Student: The target is a DUF4313 domain-containing protein from Ruminococcus gnavus: MTNRRILDYNWEYGTEKIMIHVGKYESGGLYIGMLCEIDGNLEFFSDLTKNIPGYELAYNEAYITYDFRKSNLAFIERYKLGVLKPAYARSGFCTYPMVAFDLKRLAELDPEGTKQFAQQVGIELG

The starting nanobody, numbered sequentially along its chain, is: EVQLVESGGGVVQPGGSLRLSCVASRIDIVLYRAAWYRQTPGNQRDWLATILGISRTDYADSVKGRFTVSRDNAKNTVYLQMNSLRPEDTALYYCRDETLDYWGQGTLVTVSS

The two are predicted to dock like this:
Amino acid sequence: MTNRRILDYNWEYGTEKIMIHVGKYESGGLYIGMLCEIDGNLEFFSDLTKNIPGYELAYNEAYITYDFRKSNLAFIERYKLGVLKPAYARSGFCTYPMVAFDLKRLAELDPEGTKQFAQQVGIELG
Amino acid sequence: EVQLVESGGGVVQPGGSLRLSCVASRIDIVLYRAAWYRQTPGNQRDWLATILGISRTDYADSVKGRFTVSRDNAKNTVYLQMNSLRPEDTALYYCRDETLDYWGQGTLVTVSS
């Protein structure tokens, strides 16, 4: 049984029931993705973050993927996942906004994934 | 200390079959995009196949119809079934988590005539 909370993700195709999951890129940065459930199985729905090499980030900072960027930022704001920063990354033809995520809030939504991330980067979730 | 460990490489005759395995540790690989690549000396790694979710798959034209990517959730394992092997399939084969960018060490496949 997963301890992930089910959330509403609104985008141009309607509303989807999703769960966030927290991971760590090989490069060390924070990964956040979204899963859905199809026929009792967890399925990849979409990435929320994007790994862009060449930028230094704090442990809780990540760039937001270009695909469905408006929907992703609205989702982040709605569920109070973090704060949009006045920093951007550029890769190819796209620019990617940065969000400083609230790891305690992430732990409410994906307790196990966030705990593993915190352990891997050496921080305490107080 | 996420690890992806490939196995199942070896020497086979042309027209033969081989099944590669990629066992993941400290990551639930089935929640991410997993892929297979191969590399010959002096060349870049070439993408072969991707599996996303339970059964969403995509293949490079060079292997379509001959190679099949699959997974076993209970074993945290991704597979590459290779059929109708040719000498030009000789390479070092890598498993990759395309979402988080973890790579395995590779397993060598040699197709000798």

Tutor: All structures and binding effects here are computed predictions, not experimental findings.

Student: Does R33M+L52F improve the fit with the target?

Tutor: No, predicted binding worsens sharply. In the starting design, our baseline, Arg33 in CDR1 forms a salt bridge with target Asp47, and Leu52 in CDR2 rests against target Phe44. Methionine cannot pair charges, and phenylalanine needs more room. Either may matter, but the variant has no reliable placement to inspect.

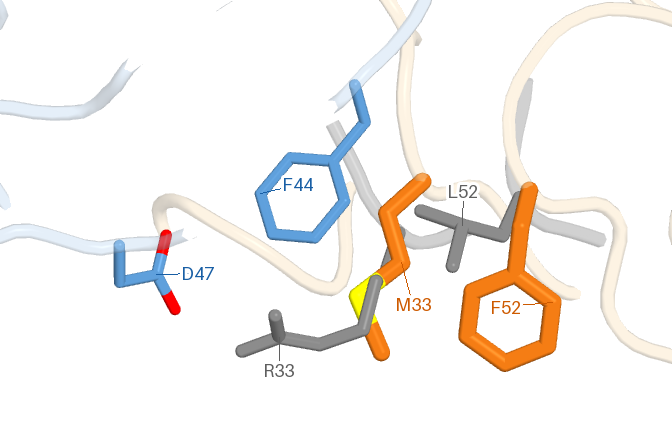
R33M+L52F near target Phe44 and Asp47, with old side chains gray, new ones orange and target residues blue. Each close-up shows one of several predicted models, with close polar atoms joined by dashes; a bond that most other predictions lack is treated as absent in the text.

Student: How would you characterise R33K+L52D+G53N?

Tutor: Strongly unfavourable: modelled binding suffers. In CDR2, Asn53 hydrogen-bonds to the backbone of target Leu42 and Phe44, where glycine only grazed target Glu43. But Lys33 and Asp52 hold no lasting contact, and packing elsewhere loosens. A carboxylate is plausibly a poor substitute for leucine beside the Phe44 ring.

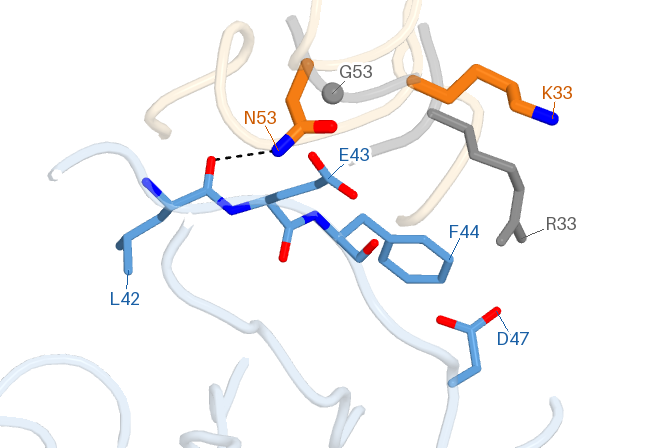
G53N and R33K with target Leu42, Glu43, Phe44 and Asp47.

Student: Is L31M+L52I+L100I likely to gain or lose affinity?

Tutor: It is predicted to lose a great deal. Binder Leu31 in CDR1 touches target Leu35 and Leu42, and Leu52 meets target Phe44. In CDR3, Leu100 lies against target Tyr25 and Tyr31 and bonds backbone to backbone with target Glu26. The replacements stay hydrophobic, so shape may matter, but no credible pose emerges to show where.

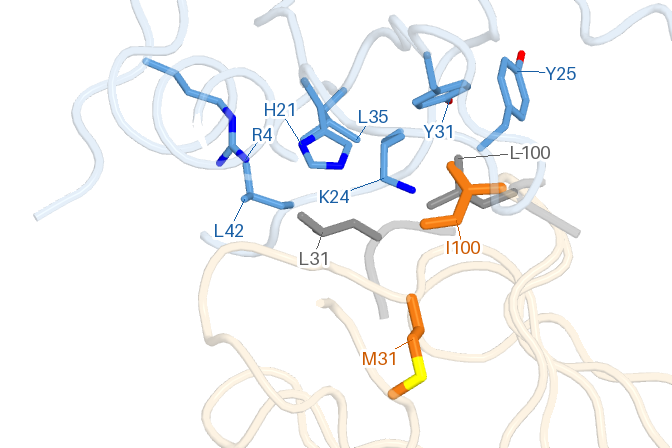
L100I and L31M with target Tyr25, Tyr31, Leu35 and Leu42.

Student: Relative to the baseline, would L31G+Y32A+R33S raise or lower binding?

Tutor: Lower it, the predictions say. Gly31 only brushes the target, Ala32 gives up tyrosine's packing against target His21 and Tyr31, and Ser33 drops the Asp47 salt bridge. Binder Asp28 picks up target Arg4 and binder Val30 reaches target Leu42, apparently too little to repay the stripping of CDR1.

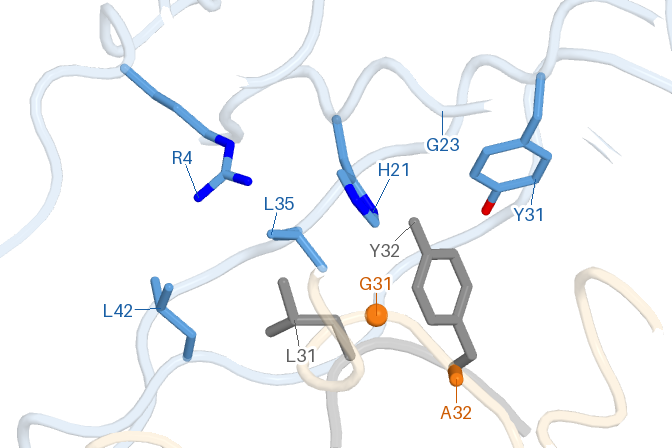
L31G and Y32A with target His21, Tyr31, Leu35 and Leu42.

Student: Would you expect V30S+L31Y to help the binder engage?

Tutor: Yes, it is predicted to help, and it becomes the baseline. Val30 had no lasting contact, whereas Ser30 hydrogen-bonds to the backbone of target Leu42 and Phe44. Binder Tyr31 keeps leucine's partners and extends to target His21. Binder Tyr32 now hydrogen-bonds to that histidine, Arg33 leans on Phe44, and framework Arg71 pairs with target Glu43. Binder Ile54 and Tyr102 give up some contact. CDR1 seems better seated on the target's strands, though neither replacement can be credited alone.

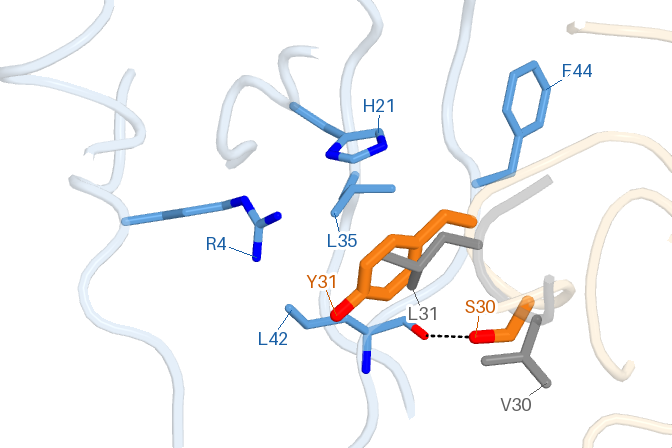
L31Y and V30S with target His21, Leu35, Leu42 and Phe44.

Student: Does S30Y+G53H+L100Y improve complementarity?

Tutor: No, computed binding is much worse, and the complex is too uncertain to read. Rings replace binder Ser30 and Gly53, both beside the strand carrying target Glu43, and Leu100, against the target's tyrosines. Crowding is possible, but I cannot locate it.

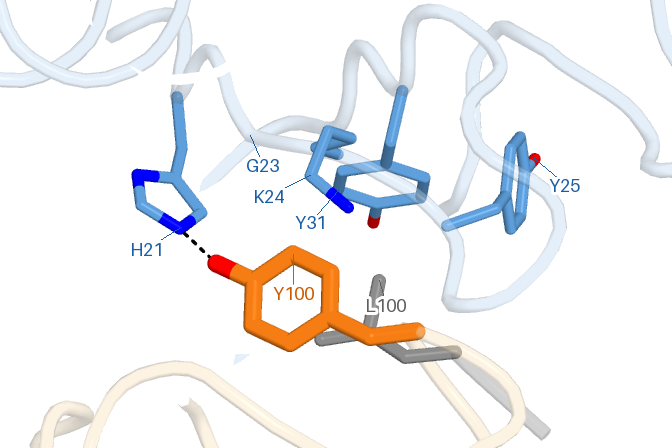
L100Y with target Lys24, Tyr25 and Tyr31.

Student: What is the effect of R56Y+D101P+Y102E?

Tutor: Very unfavourable in the model, with no dependable pose. In the baseline, Arg56 in CDR2 pairs with target Glu43 and bonds to the backbone of Phe44 and Phe45. In CDR3, Asp101 hydrogen-bonds to target Asn51, and Tyr102 rests on target Glu26. The replacements remove a positive charge, stiffen CDR3 and probably set acid against acid.

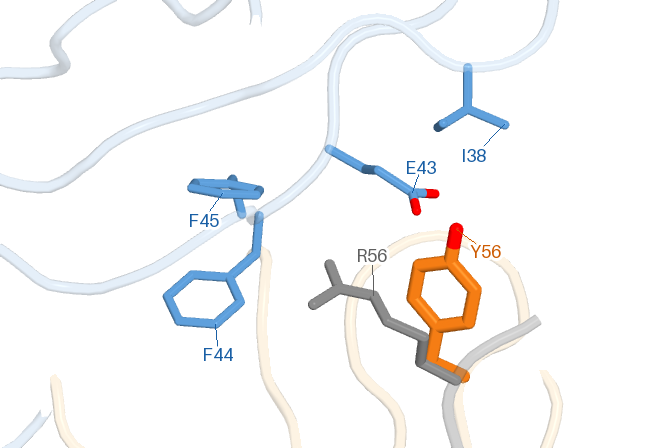
R56Y, laid onto the baseline pose, with target Glu43, Phe44 and Phe45.

Student: Should Y31R+G53Q+Y102E gain or lose affinity?

Tutor: A large loss is predicted, and the binder finds no convincing position. Arginine brings charge to where binder Tyr31 covers target Leu35 and Leu42, and Glu102 again risks repelling target Glu26. Gln53 adds bulk near target Glu43. Their shares cannot be separated.

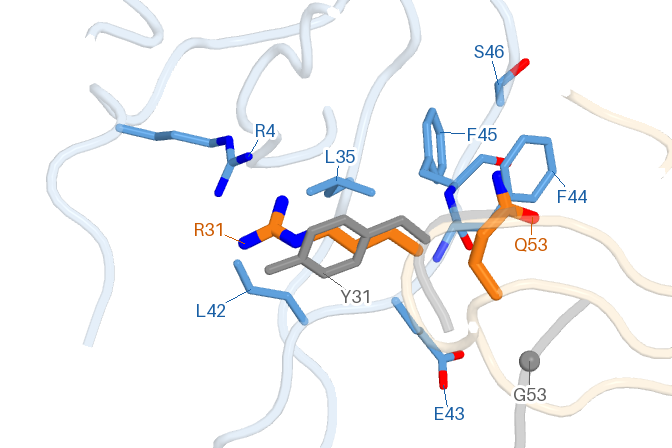
Y31R and G53Q, laid onto the baseline pose, with target Leu35, Leu42 and Glu43.

Student: Would Y32A+T99R+L100K raise or lower binding against the baseline?

Tutor: Lower it substantially, by prediction. Binder Tyr32, Thr99 in CDR3 and Leu100 all touch target Tyr31. Trimming one and charging the others plausibly undoes the packing around that ring, though the variant's placement is unresolved.

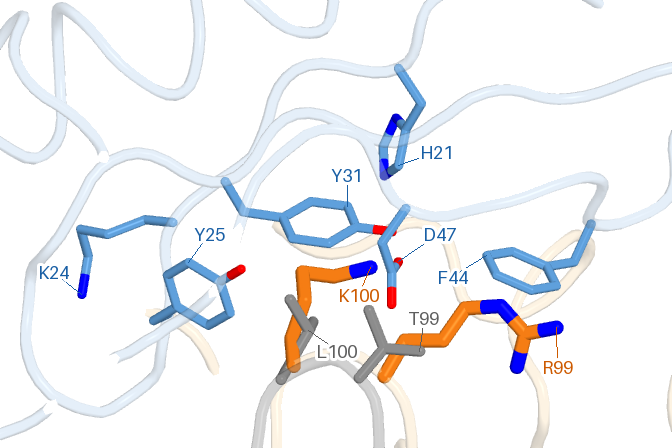
T99R and L100K with target Tyr25, Tyr31 and Asp47.

Student: Would Y31L+L100Y+Y102R help engagement?

Tutor: No, it is expected to hinder it badly. Binder Leu31 keeps tyrosine's partners, and Arg102 gains a salt bridge with target Glu26. Tyr100 still meets the target's tyrosines but loses the backbone bond to Glu26. Binder Ser30, Tyr32 and Leu52 shed contacts while Ile54 and Asn73 find new ones. This suggests a shifted binder, which the new salt bridge does not rescue.

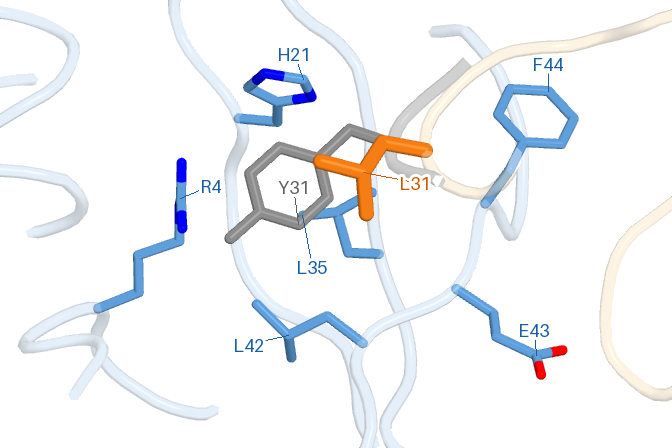
Y31L with target His21, Leu35 and Leu42.

Student: Does D101K+Y102H make a better fit?

Tutor: No, predicted binding worsens. His102 rests on target Glu26 as tyrosine did, but Lys101 merely skims the target and loses aspartate's hydrogen bond to Asn51. That loop residue may prefer an acceptor, which lysine's side chain cannot supply.

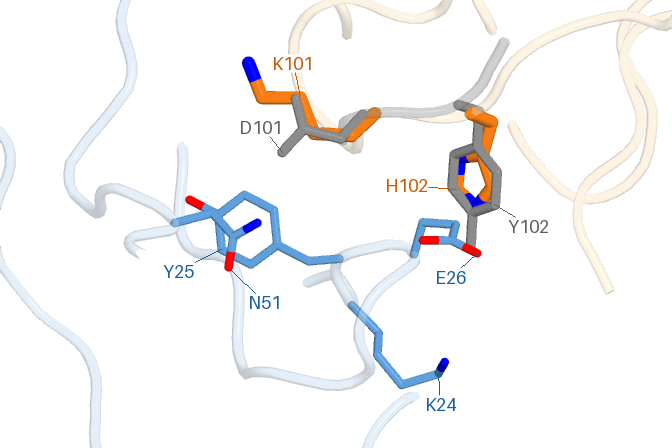
Y102H and D101K with target Tyr25, Glu26 and Asn51.

Student: How would you describe the effect of Y32A+R33Q+Y102P?

Tutor: Strongly unfavourable for modelled binding, leaving no trustworthy pose. Ala32 cannot offer tyrosine's hydrogen bond to target His21, Gln33 lacks the charge for target Asp47, and Pro102 constrains the backbone near target Glu26. Any of these could contribute.

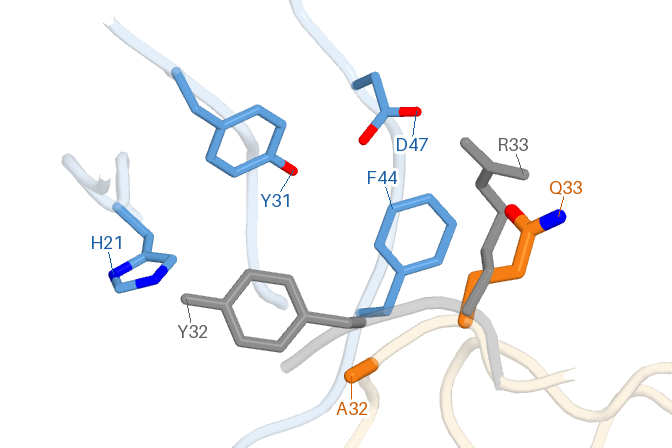
R33Q and Y32A, laid onto the baseline pose, with target His21, Tyr31, Phe44 and Asp47.

Student: Is T99Y+L100I likely to gain or lose affinity?

Tutor: Likely to lose heavily, the model says. Binder Thr99 and Leu100 both fit against target Tyr31. A large ring followed by a residue that branches near the backbone might disturb that fit and the bond to target Glu26, but the prediction settles on no clear arrangement.

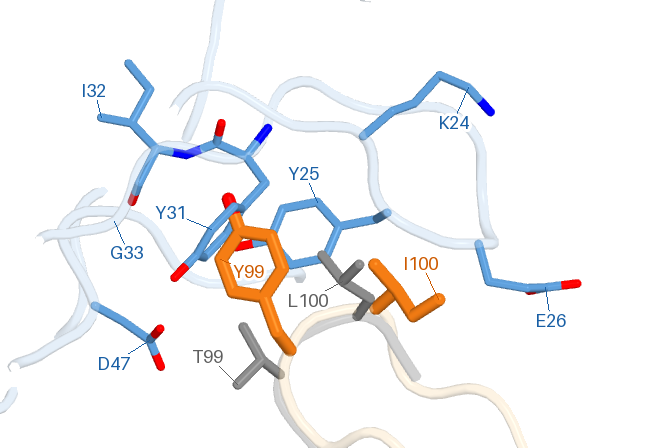
T99Y and L100I, laid onto the baseline pose, with target Tyr25, Glu26 and Tyr31.

Student: Compared with the baseline, would G53N+I54S+S55R raise or lower binding?

Tutor: Raise it, according to the prediction, so these CDR2 replacements carry forward. Where glycine hardly touched, Asn53 lies against target Ile38 and Glu43 and bonds to the Phe44 backbone. Ser54 keeps isoleucine's backbone bond to Glu43 and adds one from its hydroxyl. Arg55, replacing an idle serine, rests on Ile38 and pairs with target Asp39. Donors and positive charge seem to suit this acidic stretch. Asn53 also appeared in the second round, so that loss may have come from its companions.

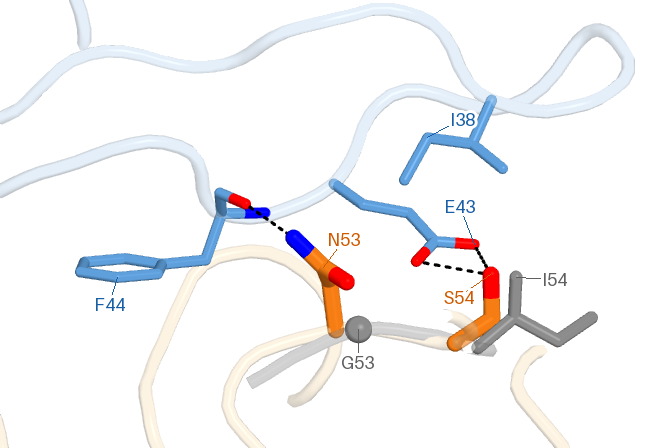
G53N and I54S with target Ile38, Glu43 and Phe44.

Student: Would you expect Y31V+T99I+L100M to help?

Tutor: No, it should greatly hinder engagement, by prediction. Valine may be too short to span target His21, Leu35 and Leu42 as binder Tyr31 does, while Ile99 and Met100 reshape the surface facing target Tyr31. Without a reliable pose, that remains conjecture.

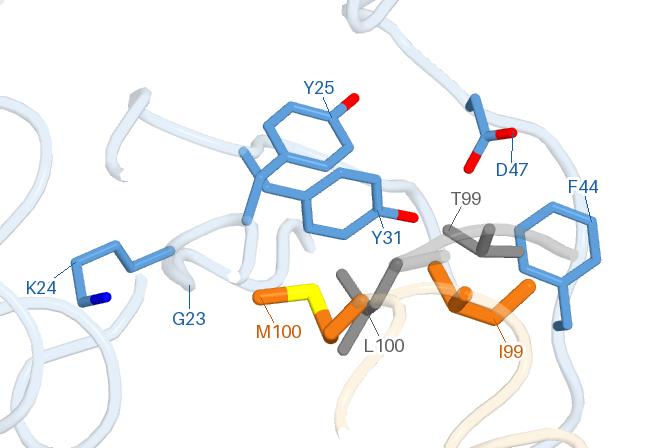
L100M and T99I with target Tyr25, Tyr31 and Phe44.

Student: Does Y31G+Y32L+T99I improve complementarity?

Tutor: No, computed binding falls steeply. Ile99 keeps threonine's contact with target Tyr31 and adds Phe44, but Gly31 only grazes the target's leucines, and Leu32 scarcely reaches target His21 and cannot hydrogen-bond to it. The weakened CDR1 probably outweighs the extra packing.

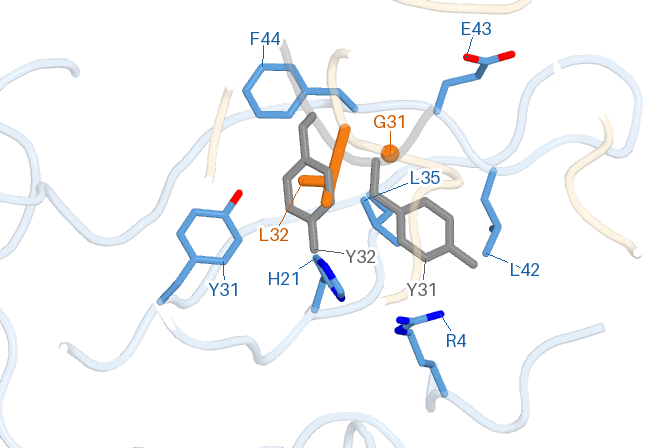
Y31G and Y32L with target His21, Tyr31, Leu35 and Leu42.

Student: How would you characterise Y32H+R33K+D101E?

Tutor: Favourable: predicted binding improves, and this becomes the baseline. His32 keeps the hydrogen bond to target His21, although tyrosine's packing goes. Lys33 retains both the Phe44 contact and the Asp47 salt bridge, so lysine can serve here despite the second round. The longer Glu101 still bonds to target Asn51 and now also lies against it and target Tyr25. That reach may explain the gain, but no variant isolates it.

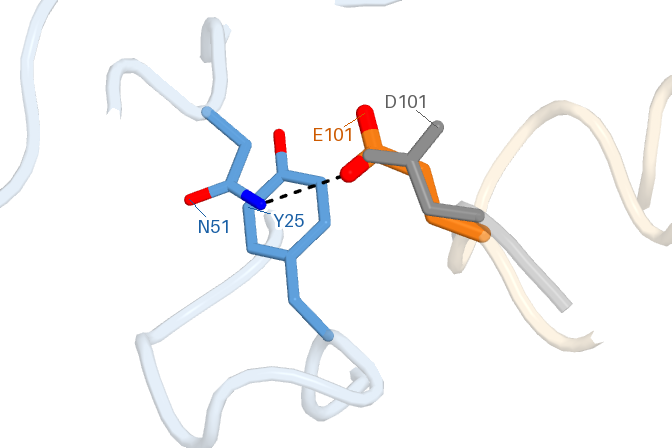
D101E with target Tyr25 and Asn51.

Student: Should L52F+R55G+L100Q gain or lose affinity?

Tutor: It is predicted to lose a lot. Phe52 fails to keep leucine's contact with target Phe44, and Gly55 abandons target Ile38 and Asp39. Binder Ser30 loses its backbone bonds and Lys33 its salt bridge. Gln100 leaves target Tyr25 but keeps the Glu26 bond and adds one to the Lys24 backbone, while binder Tyr102 and Trp103 gain contacts nearby. Gains around CDR3 apparently cannot offset losses in the other loops.

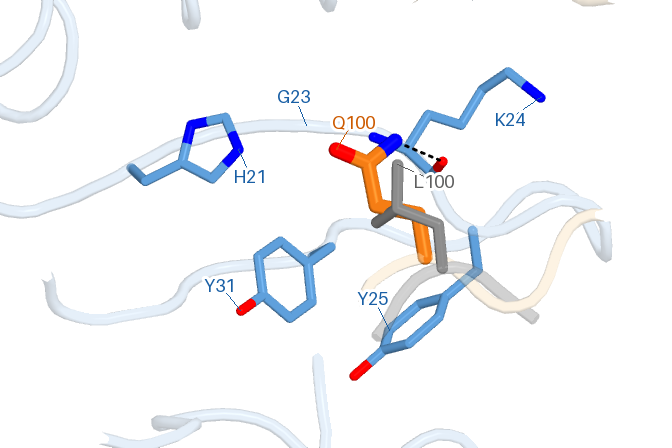
L100Q with target Gly23, Lys24, Tyr25 and Tyr31.

Student: Would D28I+Y31L+L52I raise or lower binding relative to the baseline?

Tutor: Neither; predicted binding is about the same, and the baseline stays. Binder position 28 makes no lasting contact either way, Leu31 covers the same target residues as tyrosine, and Ile52 still meets target Phe44. Binder Ser30 loses its bond to target Leu42, and Leu100 its contact with target Tyr25, at no evident cost. This points to other causes for the earlier losses involving Y31L or L52I.

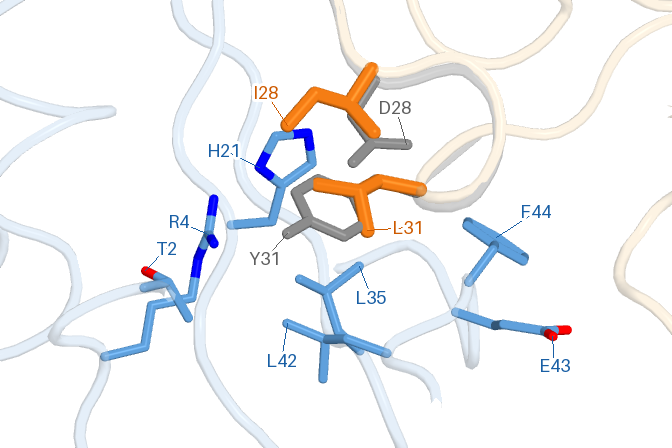
Y31L and D28I with target Arg4, His21, Leu35 and Leu42.

Student: Which design is best overall?

Tutor: The one combining V30S+L31Y, G53N+I54S+S55R and Y32H+R33K+D101E. It is predicted to bind far better than the start, with a confidently modelled interface: EVQLVESGGGVVQPGGSLRLSCVASRIDISYHKAAWYRQTPGNQRDWLATILNSRRTDYADSVKGRFTVSRDNAKNTVYLQMNSLRPEDTALYYCRDETLEYWGQGTLVTVSS

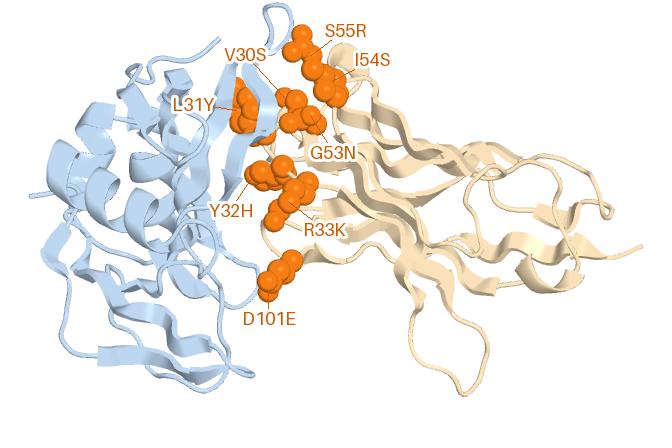
The final complex, target pale blue and binder pale orange, with side chains that differ from the start as orange spheres.

Student: What does this target want from a binder?

Tutor: In CDR1, the predictions favour serine at 30 against the backbone of target Leu42 and Phe44, and tyrosine or leucine at 31 over target His21, Leu35 and Leu42. Position 32 suits a hydrogen-bonding ring for His21, and 33 a positive charge for target Asp47.

In CDR2, they favour leucine or isoleucine at 52 on target Phe44, then asparagine, serine and arginine at 53 to 55 for target Ile38, Asp39 and Glu43, supported by framework Arg71.

In CDR3, they favour Thr99 and Leu100 against the target's tyrosines, with the backbone bond to target Glu26 intact, an acid at 101 for target Asn51, and Tyr102 beside Glu26.

They argue against stripping CDR1 side chains, neutralising 33, putting a ring or charge at 52, or replacing 99 or 100, where every variant fares much worse. Since replacements always come in groups, these are preferences inferred from combinations.